Changing a nanobody against an Azotobacter 5'-deoxynucleotidase

The target is a 5'-deoxynucleotidase from Azotobacter, possibly a single domain of it: MITFVTDRRPGEPCIIQGHEQAPLVIKTMEGDELLRLAPTQPWTHERLVSLPLQELLGEALEGGADAYLGEQWVGSTEV

The starting nanobody, numbered sequentially along its chain: DVQLVESGGGLVQPGGSLRLSCAASESLSDDDHIAWYRQGPGEQRELVAVIIFGVIPFYADSVKGRFTISRDNAKNMVYLLMSNLRPEDTAVYYCNRLSSGPWGQGTQVTVSS

Computed backbone of the complex, before any changes:
């Protein structure tokens, strides 16, 4: 399961900021692209965590994966 | 909580078509991702199709090119159009918000000559 670290805390920059229009990209630890999803509306933490990534990707996540908005790392299976 | 009610199943010959309907009891948001599942006799329930953000479809390999999922926001409905049906498509079909329980009663699809 991918855990997103995109929550905004008071007084801290949100790591989504500046990347809300970038595609979500899921890659294996070897760098293979599993999913590329263009945003239908600007990304928020709530929209990211709503995605059924475990159901969509399943066994492909077993070796570990990272999530990006464009080139900005935003989460992984390993957090 | 949102209730989803399945309908549109029936008996159809191989090669036939059916459209299943999934009626939501409340308005669905774009962040509600709706899936169709099916369970054949003696089998585990399996994912058939999902519609993401109300617009982006994903399909199990076994149904790609034959089934189409869609969502009508004005009617608060999700559909599964099944074409070129085969006997192995025989199952009870369920719609749900991605395996969130409880499951509905489902709708029976039987493909038989």
């Amino acid at each position: 399961m991918i855990t997103f670290v995109t929550d905004r805390r008071p007084g801290e920059p949100c790591i989504i900021q500046g990347h809300e229009q970038a595609p979500l990209v899921i890659k294996t630890m070897e760098g293979d692209e599993l999913l590329r999803l263009a945003p239908t509306q600007p990304w928020t933490h709530e929209r990211l965590v709503s995605l059924p990534l475990q159901e969509l990707l399943g066994e492909a996540l077993e070796g570990g994966a990272d999530a990006y908005l464009g080139e900005q790392w935003v989460g992984s299976t390993e957090v | 909580d949102v209730q989803l009610v399945e309908s549109g199943g029936g008996l159809v010959q191989p090669g036939g078509s059916l459209r299943l309907s999934c009626a939501a009891s409340e308005s669905l948001s774009d962040d509600d991702h709706i899936a169709w599942y099916r369970q054949g006799p003696g089998e585990q329930r399996e994912l058939v199709a999902v519609i993401i953000f109300g617009v982006i479809p994903f399909y199990a390999d076994s149904v790609k090119g034959r089934f189409t999922i869609s969502r009508d926001n004005a009617k608060n409905m999700v559909y599964l159009l099944m074409s070129n049906l085969r006997p192995e498509d025989t199952a009870v079909y369920y719609c749900n918000r991605l395996s969130s329980g409880p499951w509905g009663q489902g709708t029976q699809v039987t493909v038989s000559s």

Everything said here about structures and binding comes from computational prediction, not measurement.

Q: With the starting design as the reference, what do F53→Y and F58→L in the binder's CDR2 do?

A: Predicted affinity falls sharply, and the variant cannot be placed reliably on the target. In the reference, F53 rests against target T40, W43, R47 and L51, and F58 against target L35 and L56. Adding a hydroxyl to one ring and removing the other may disturb both patches.

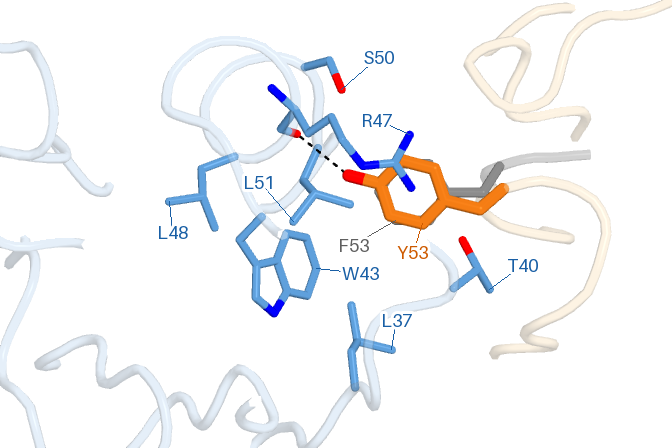
F53→Y near target T40, W43, R47 and L51, with the old side chain gray, the new one orange and the target's residues blue. Throughout, dashed lines are the polar contacts of just the one model drawn; a bond that most other predictions lack is treated as absent in the text.

Q: What about H33→N in CDR1 with F53→W?

A: The variant underperforms badly in silico, with no dependable pose. Binder H33 hydrogen-bonds to target S50 and lies against S50, L51 and P52. Shortening it while enlarging the ring at 53 changes two neighboring contacts at once, so neither can be singled out.

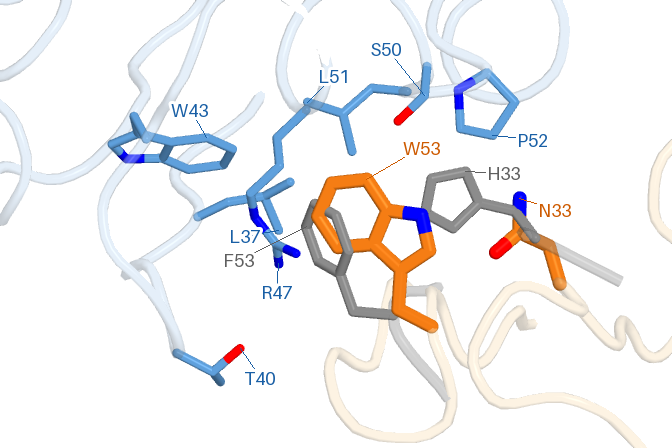
H33→N and F53→W beside target W43, R47, S50 and P52.

Q: How does the binder respond to D30→S, I52→D and V55→I?

A: Predicted affinity drops steeply, and the binding mode is uncertain. Binder D30 hydrogen-bonds to target Q41, I52 sits on target P52, and V55 only grazes target T40. Putting a charge against a nonpolar proline ring is a plausible source of trouble.

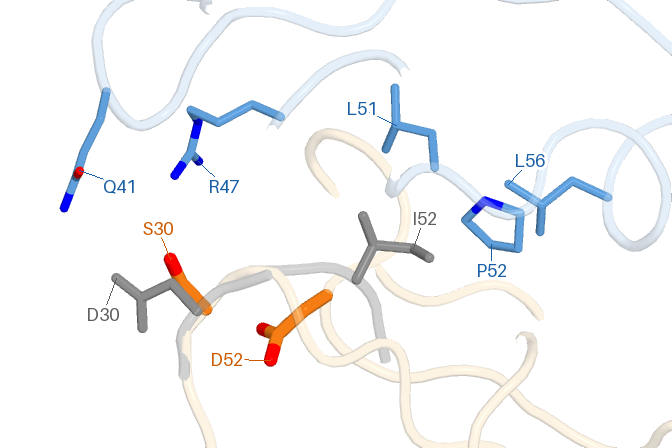
I52→D and D30→S laid onto the reference pose, with target Q41, R47 and P52.

Q: What happens with D31→I and H33→Y in CDR1?

A: This pair heavily underperforms in silico and yields no trustworthy complex. Isoleucine cannot replace the salt bridge from binder D31 to target R47, and tyrosine may be too long to reproduce the histidine's bonds to target S50.

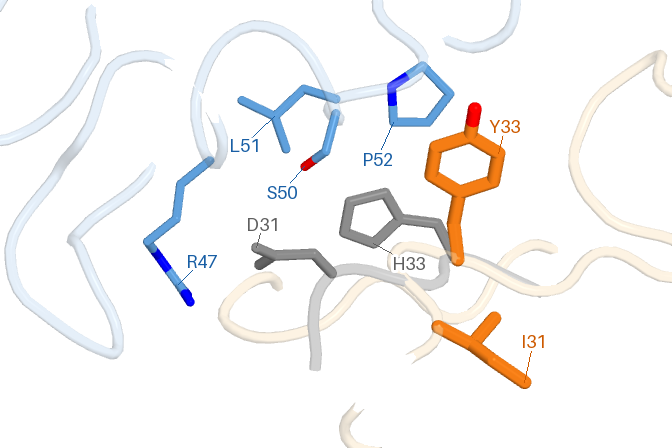
H33→Y and D31→I laid onto the reference pose, near target R47, S50 and P52.

Q: And D31→Y with F53→Y?

A: Predicted affinity falls. Binder Y31 lies against target E46, R47 and S50 but forms no salt bridge. Y53 hydrogen-bonds to the backbone of target R47 and gives up target T40, which binder V55 picks up, while binder H33 loses its packing on target S50 and L51. The new contacts apparently do not repay the losses.

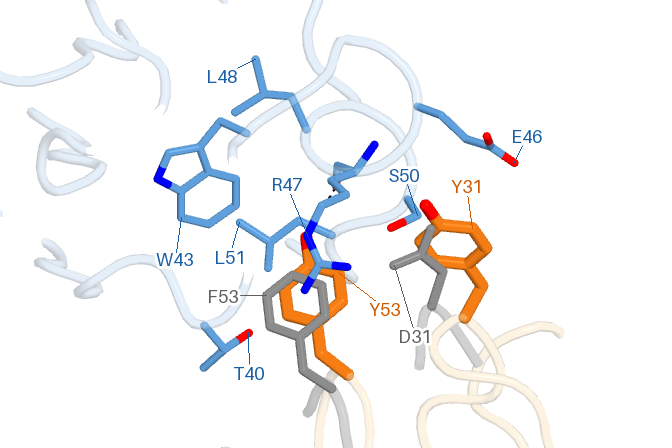
F53→Y and D31→Y among target W43, E46, R47 and S50.

Q: How do the conservative mutations I52→V and F58→Y fare?

A: They underperform in silico. Binder V52 still meets target P52, and Y58 still covers target L35 and L56. Elsewhere, binder L47 reaches target E55, and binder D30 loses its bond to target Q41. With the mutated positions keeping their partners, the contacts offer no clear explanation.

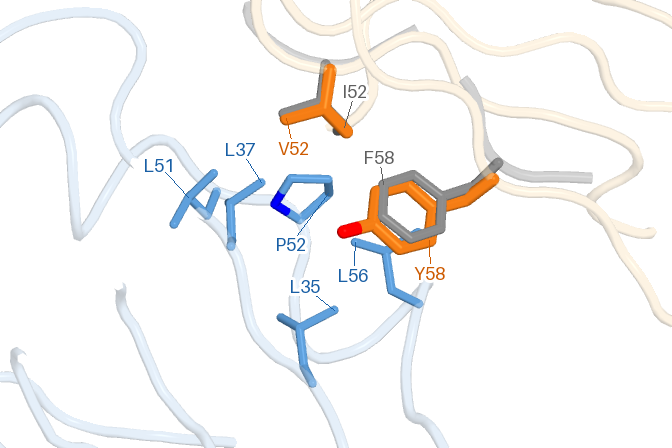
F58→Y and I52→V against target L35, P52 and L56.

Q: What follows from D31→E, H33→E and F53→W?

A: A large fall in predicted affinity follows, with no convincing pose. Glutamate keeps the charge at binder position 31 but lengthens its reach toward target R47. At 33 it adds another negative charge where a ring lay against target L51 and P52, which may be costly.

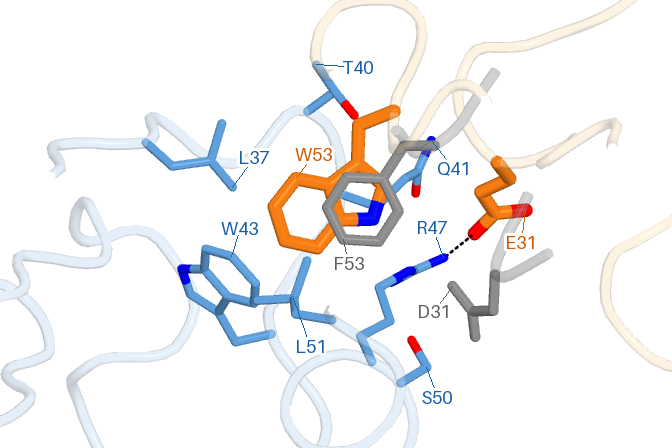
F53→W and D31→E near target Q41, W43 and R47.

Q: What if H33→N is paired with F58→Y?

A: The variant underperforms the reference in silico. Binder N33 keeps only target P52, losing the bonds to S50. Binder Y58 adds target L37 to its contacts, and binder I52 moves from target P52 to L37. The binder's D30 and D31 also lose their polar links to target Q41 and R47, so CDR1 seems to loosen without enough compensation.

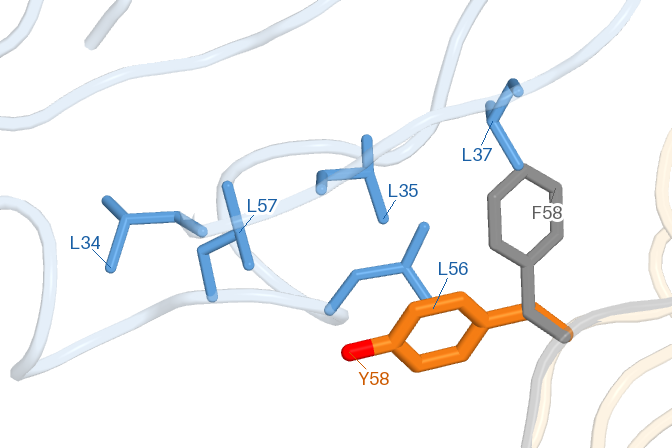
F58→Y near target L35, L37 and L56, with the old binder laid onto the new pose.

Q: What is the effect of D30→L and D31→G?

A: Predicted affinity falls a long way, and no pose is reliable. Neither new side chain can supply the hydrogen bond to target Q41 or the salt bridge to target R47. The starting arrangement may lean on these polar links.

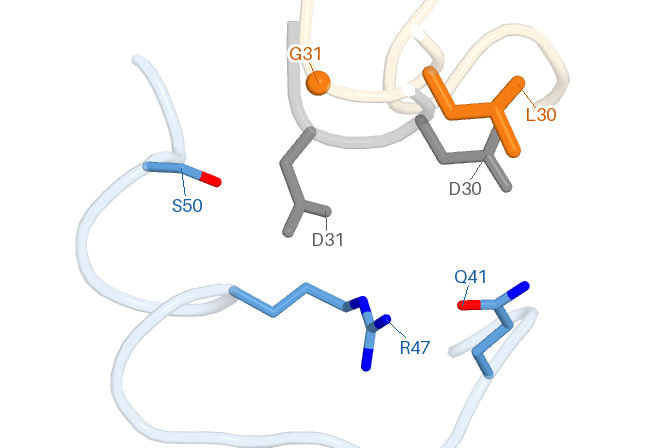
D31→G and D30→L beside target Q41, R47 and S50.

Q: How about D30→K with I56→L?

A: The pair underperforms in silico, and its placement is uncertain. Lysine reverses the binder's charge next to target Q41 and R47, while leucine reshapes the side chain resting on target L37. Either could contribute.

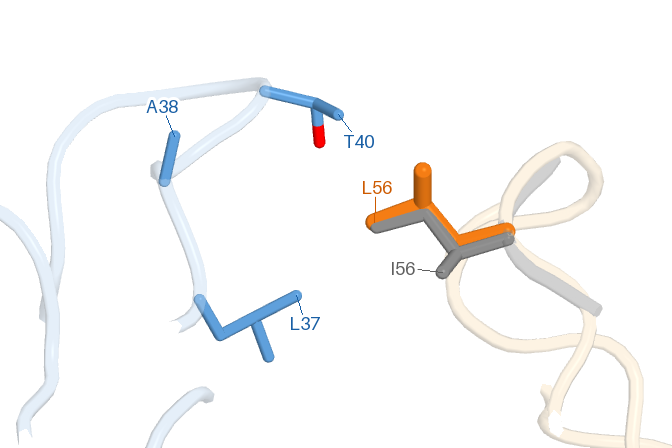
I56→L near target L37, A38 and T40.

Q: What do I56→A and F58→Y do together?

A: Predicted affinity rises, and this variant becomes the reference. The pose shifts. Binder A56 gives up packing on target L37 and makes a backbone-to-backbone hydrogen bond with target A38, while binder Y58 now covers target L35 and L37. Binder G54 bonds to the backbone of target T40 and Q41. In CDR1, D30 and D31 lose their polar links to target Q41 and R47, and H33 its bond to the target S50 backbone.

A small side chain at 56 plausibly lets CDR2 lie along the target's loop. F58→Y also appeared in variants that underperformed, which points toward alanine or the combination, though alanine is not tested alone.

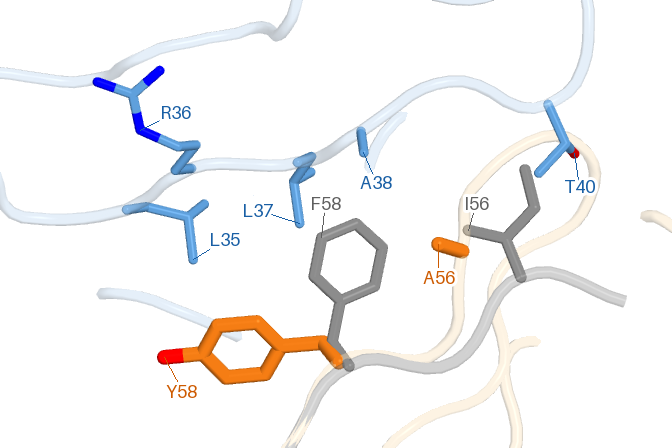
F58→Y and I56→A by target L35, L37 and A38, with the old binder laid onto the new pose.

Q: On this reference, what comes of H33→N with S99→G in CDR3?

A: The variant outperforms in silico, and both mutations are carried forward. Binder H33 had been resting on target P52, which N33 only brushes, and G99 is as marginal to target E55 as serine was. Binder I52 gains target L56, and binder V55 gains target A38. Asparagine may be acceptable now because histidine's bonds to target S50 no longer hold the pose.

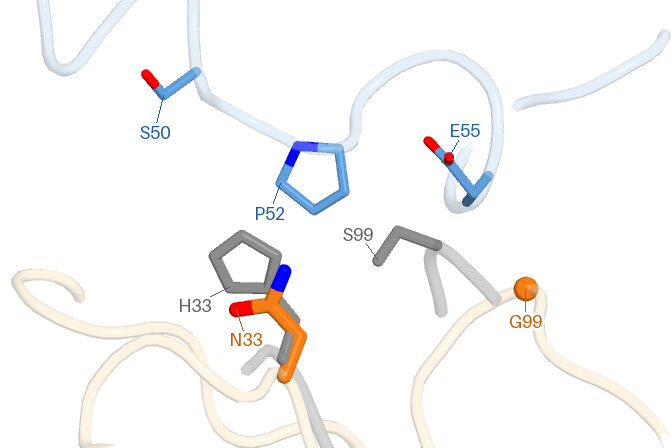
H33→N and S99→G near target S50, P52 and E55.

Q: What happens with A56→I and G101→N?

A: Predicted affinity falls sharply, leaving no credible pose. Binder G101 has no lasting target contact, whereas A56 bonds to the backbone of target A38. Restoring a branched side chain may obstruct that close approach, although losing glycine could also alter CDR3.

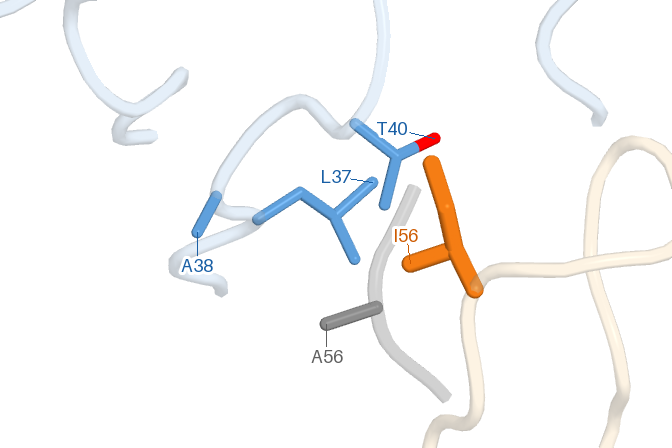
A56→I beside target L37, A38 and T40.

Q: How do F53→T, V55→F and S100→G fare?

A: They underperform in silico by a wide margin. Binder T53 loses the ring's faint contact with target R47, and position 100 stays off the target. Binder F55 spreads over target L37, P39, W43 and L51 but lacks valine's backbone bond to target T40. Binder G54 loses target Q41, and binder I52 leaves target P52 and L56. Despite new binder framework contacts with target L56, the bulkier residue at 55 may be prying CDR2 out of place.

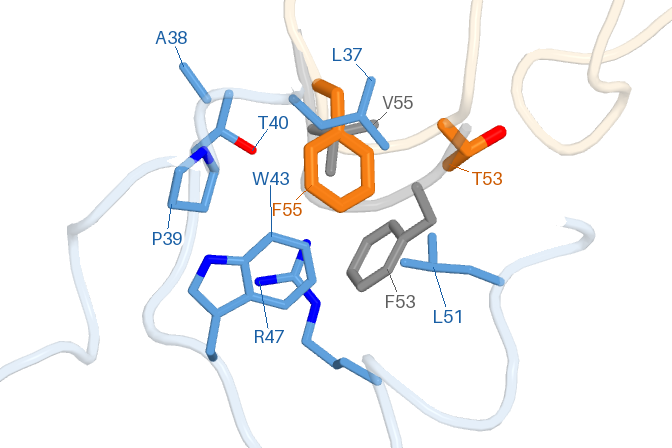
V55→F and F53→T among target L37, P39, W43 and R47.

Q: What about I34→L, F53→W and G101→D?

A: Predicted affinity rises, making this the new reference. Where binder F53 scarcely reached target R47, W53 lies against target Q41 and R47 and bonds to R47 through its backbone. Binder I52 lets go of target L56, and binder V55 of target A38. Positions 34 and 101 make no lasting target contact, so tryptophan is the likeliest contributor, though it is not isolated. Its broad ring suits long glutamine and arginine side chains, and its earlier variants were built before the pose shifted.

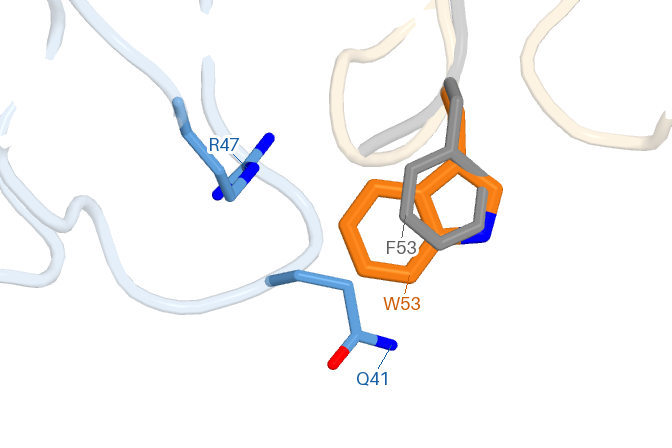
F53→W beside target Q41 and R47.

Q: What is the result of D31→I, W53→S and A56→L?

A: The variant underperforms in silico. Binder position 31 is off the target before and after. Binder L56 keeps the backbone bond to target A38 and adds packing on A38 and T40, so a larger residue can fit here. S53 retains the backbone bond to target R47 but loses the ring's packing, which may be the main cost.

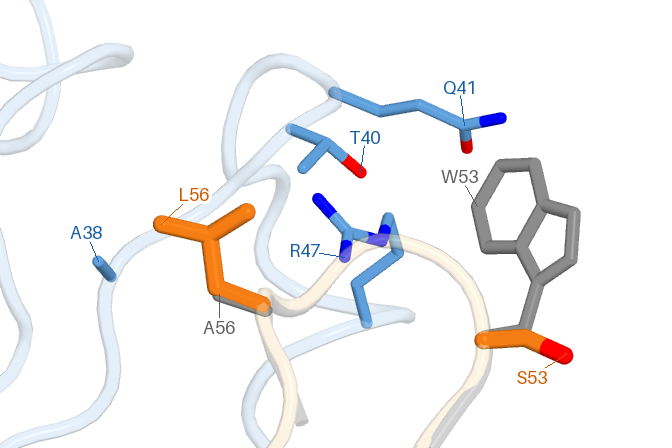
A56→L and W53→S near target A38, T40, Q41 and R47.

Q: And G54→A with G99→E?

A: Down goes the predicted affinity. Binder A54 keeps its bonds to target T40 and R47 but touches target Q41 instead of bonding to its backbone. Binder W53 loses its Q41 packing and R47 bond, and binder V55 its bond to target T40. Even a methyl group may crowd this turn. Binder E99 also comes against target E55, bringing like charges together.

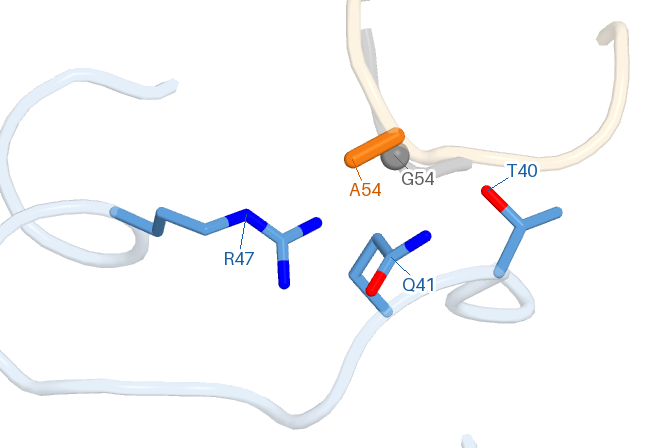
G54→A beside target T40, Q41 and R47.

Q: How does the binder take N33→L, W53→T and L98→F?

A: It underperforms severely in silico. Binder L33 gains packing on target P52 and L56, and F98 touches target P52, E55 and L56 just as leucine did. T53 keeps only its backbone bond to target R47, binder G54 loses its bond to that arginine, and binder I52 leaves target P52. More hydrophobic bulk around the proline apparently cannot offset a weakened CDR2.

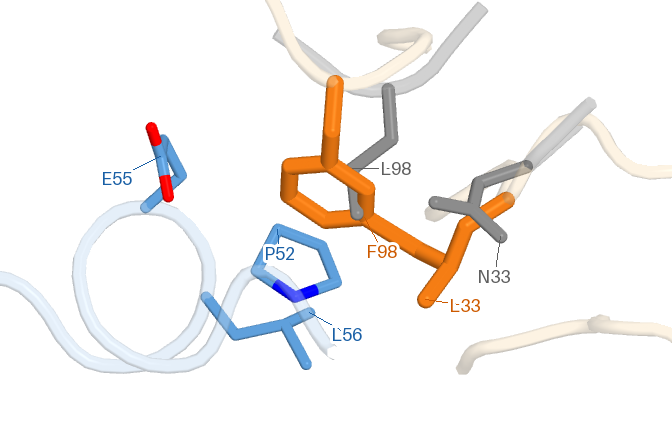
L98→F and N33→L against target P52, E55 and L56.

Q: What do I52→G and L98→R do?

A: Predicted affinity plunges, and the complex cannot be modelled with confidence. Both original binder side chains rest on target P52. Glycine removes one, and arginine puts a charge in place of the other. Target E55 could offer a salt bridge, but losing the nonpolar cover probably matters more.

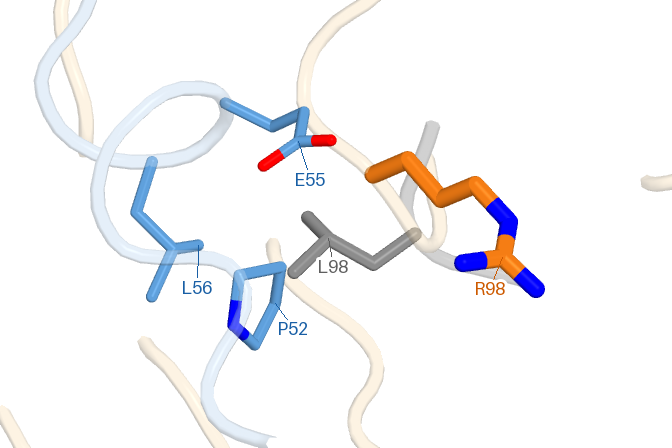
L98→R near target P52, E55 and L56.

The best design overall carries H33→N, I34→L, F53→W, I56→A, F58→Y, S99→G and G101→D. It far outperforms the starting design in silico, and its interface is predicted with confidence.

Final sequence: DVQLVESGGGLVQPGGSLRLSCAASESLSDDDNLAWYRQGPGEQRELVAVIIWGVAPYYADSVKGRFTISRDNAKNMVYLLMSNLRPEDTAVYYCNRLGSDPWGQGTQVTVSS

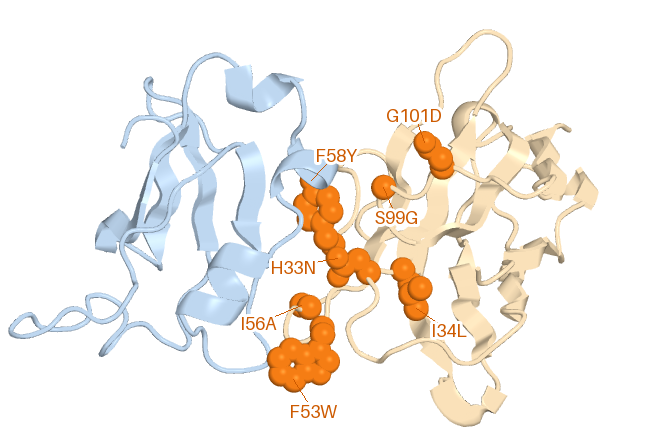
The whole final complex, with the target pale blue, the binder pale orange and side chains that differ from the start as orange spheres.

The predictions favor a binder whose CDR2 backbone lies along the target's loop, hydrogen-bonding to A38, T40 and Q41. Glycine at binder position 54, a modest valine at 55 against target L37 and W43, and a small residue at 56 suit that approach. Around it they favor tryptophan at 53 on target Q41 and R47, tyrosine at 58 on target L35 and L37, and aliphatic side chains at 52 and 98 on target P52, with 98 also reaching E55 and L56. CDR1's polar links appear dispensable once CDR2 takes this pose.

The predictions disfavor added bulk at binder positions 54 to 56, small polar residues at 53, and charge or lost packing against target P52. Since mutations always came in groups, these are inferences about each position. Across the variants, extra side-chain packing is a poor trade when it costs the CDR2 backbone its hydrogen bonds.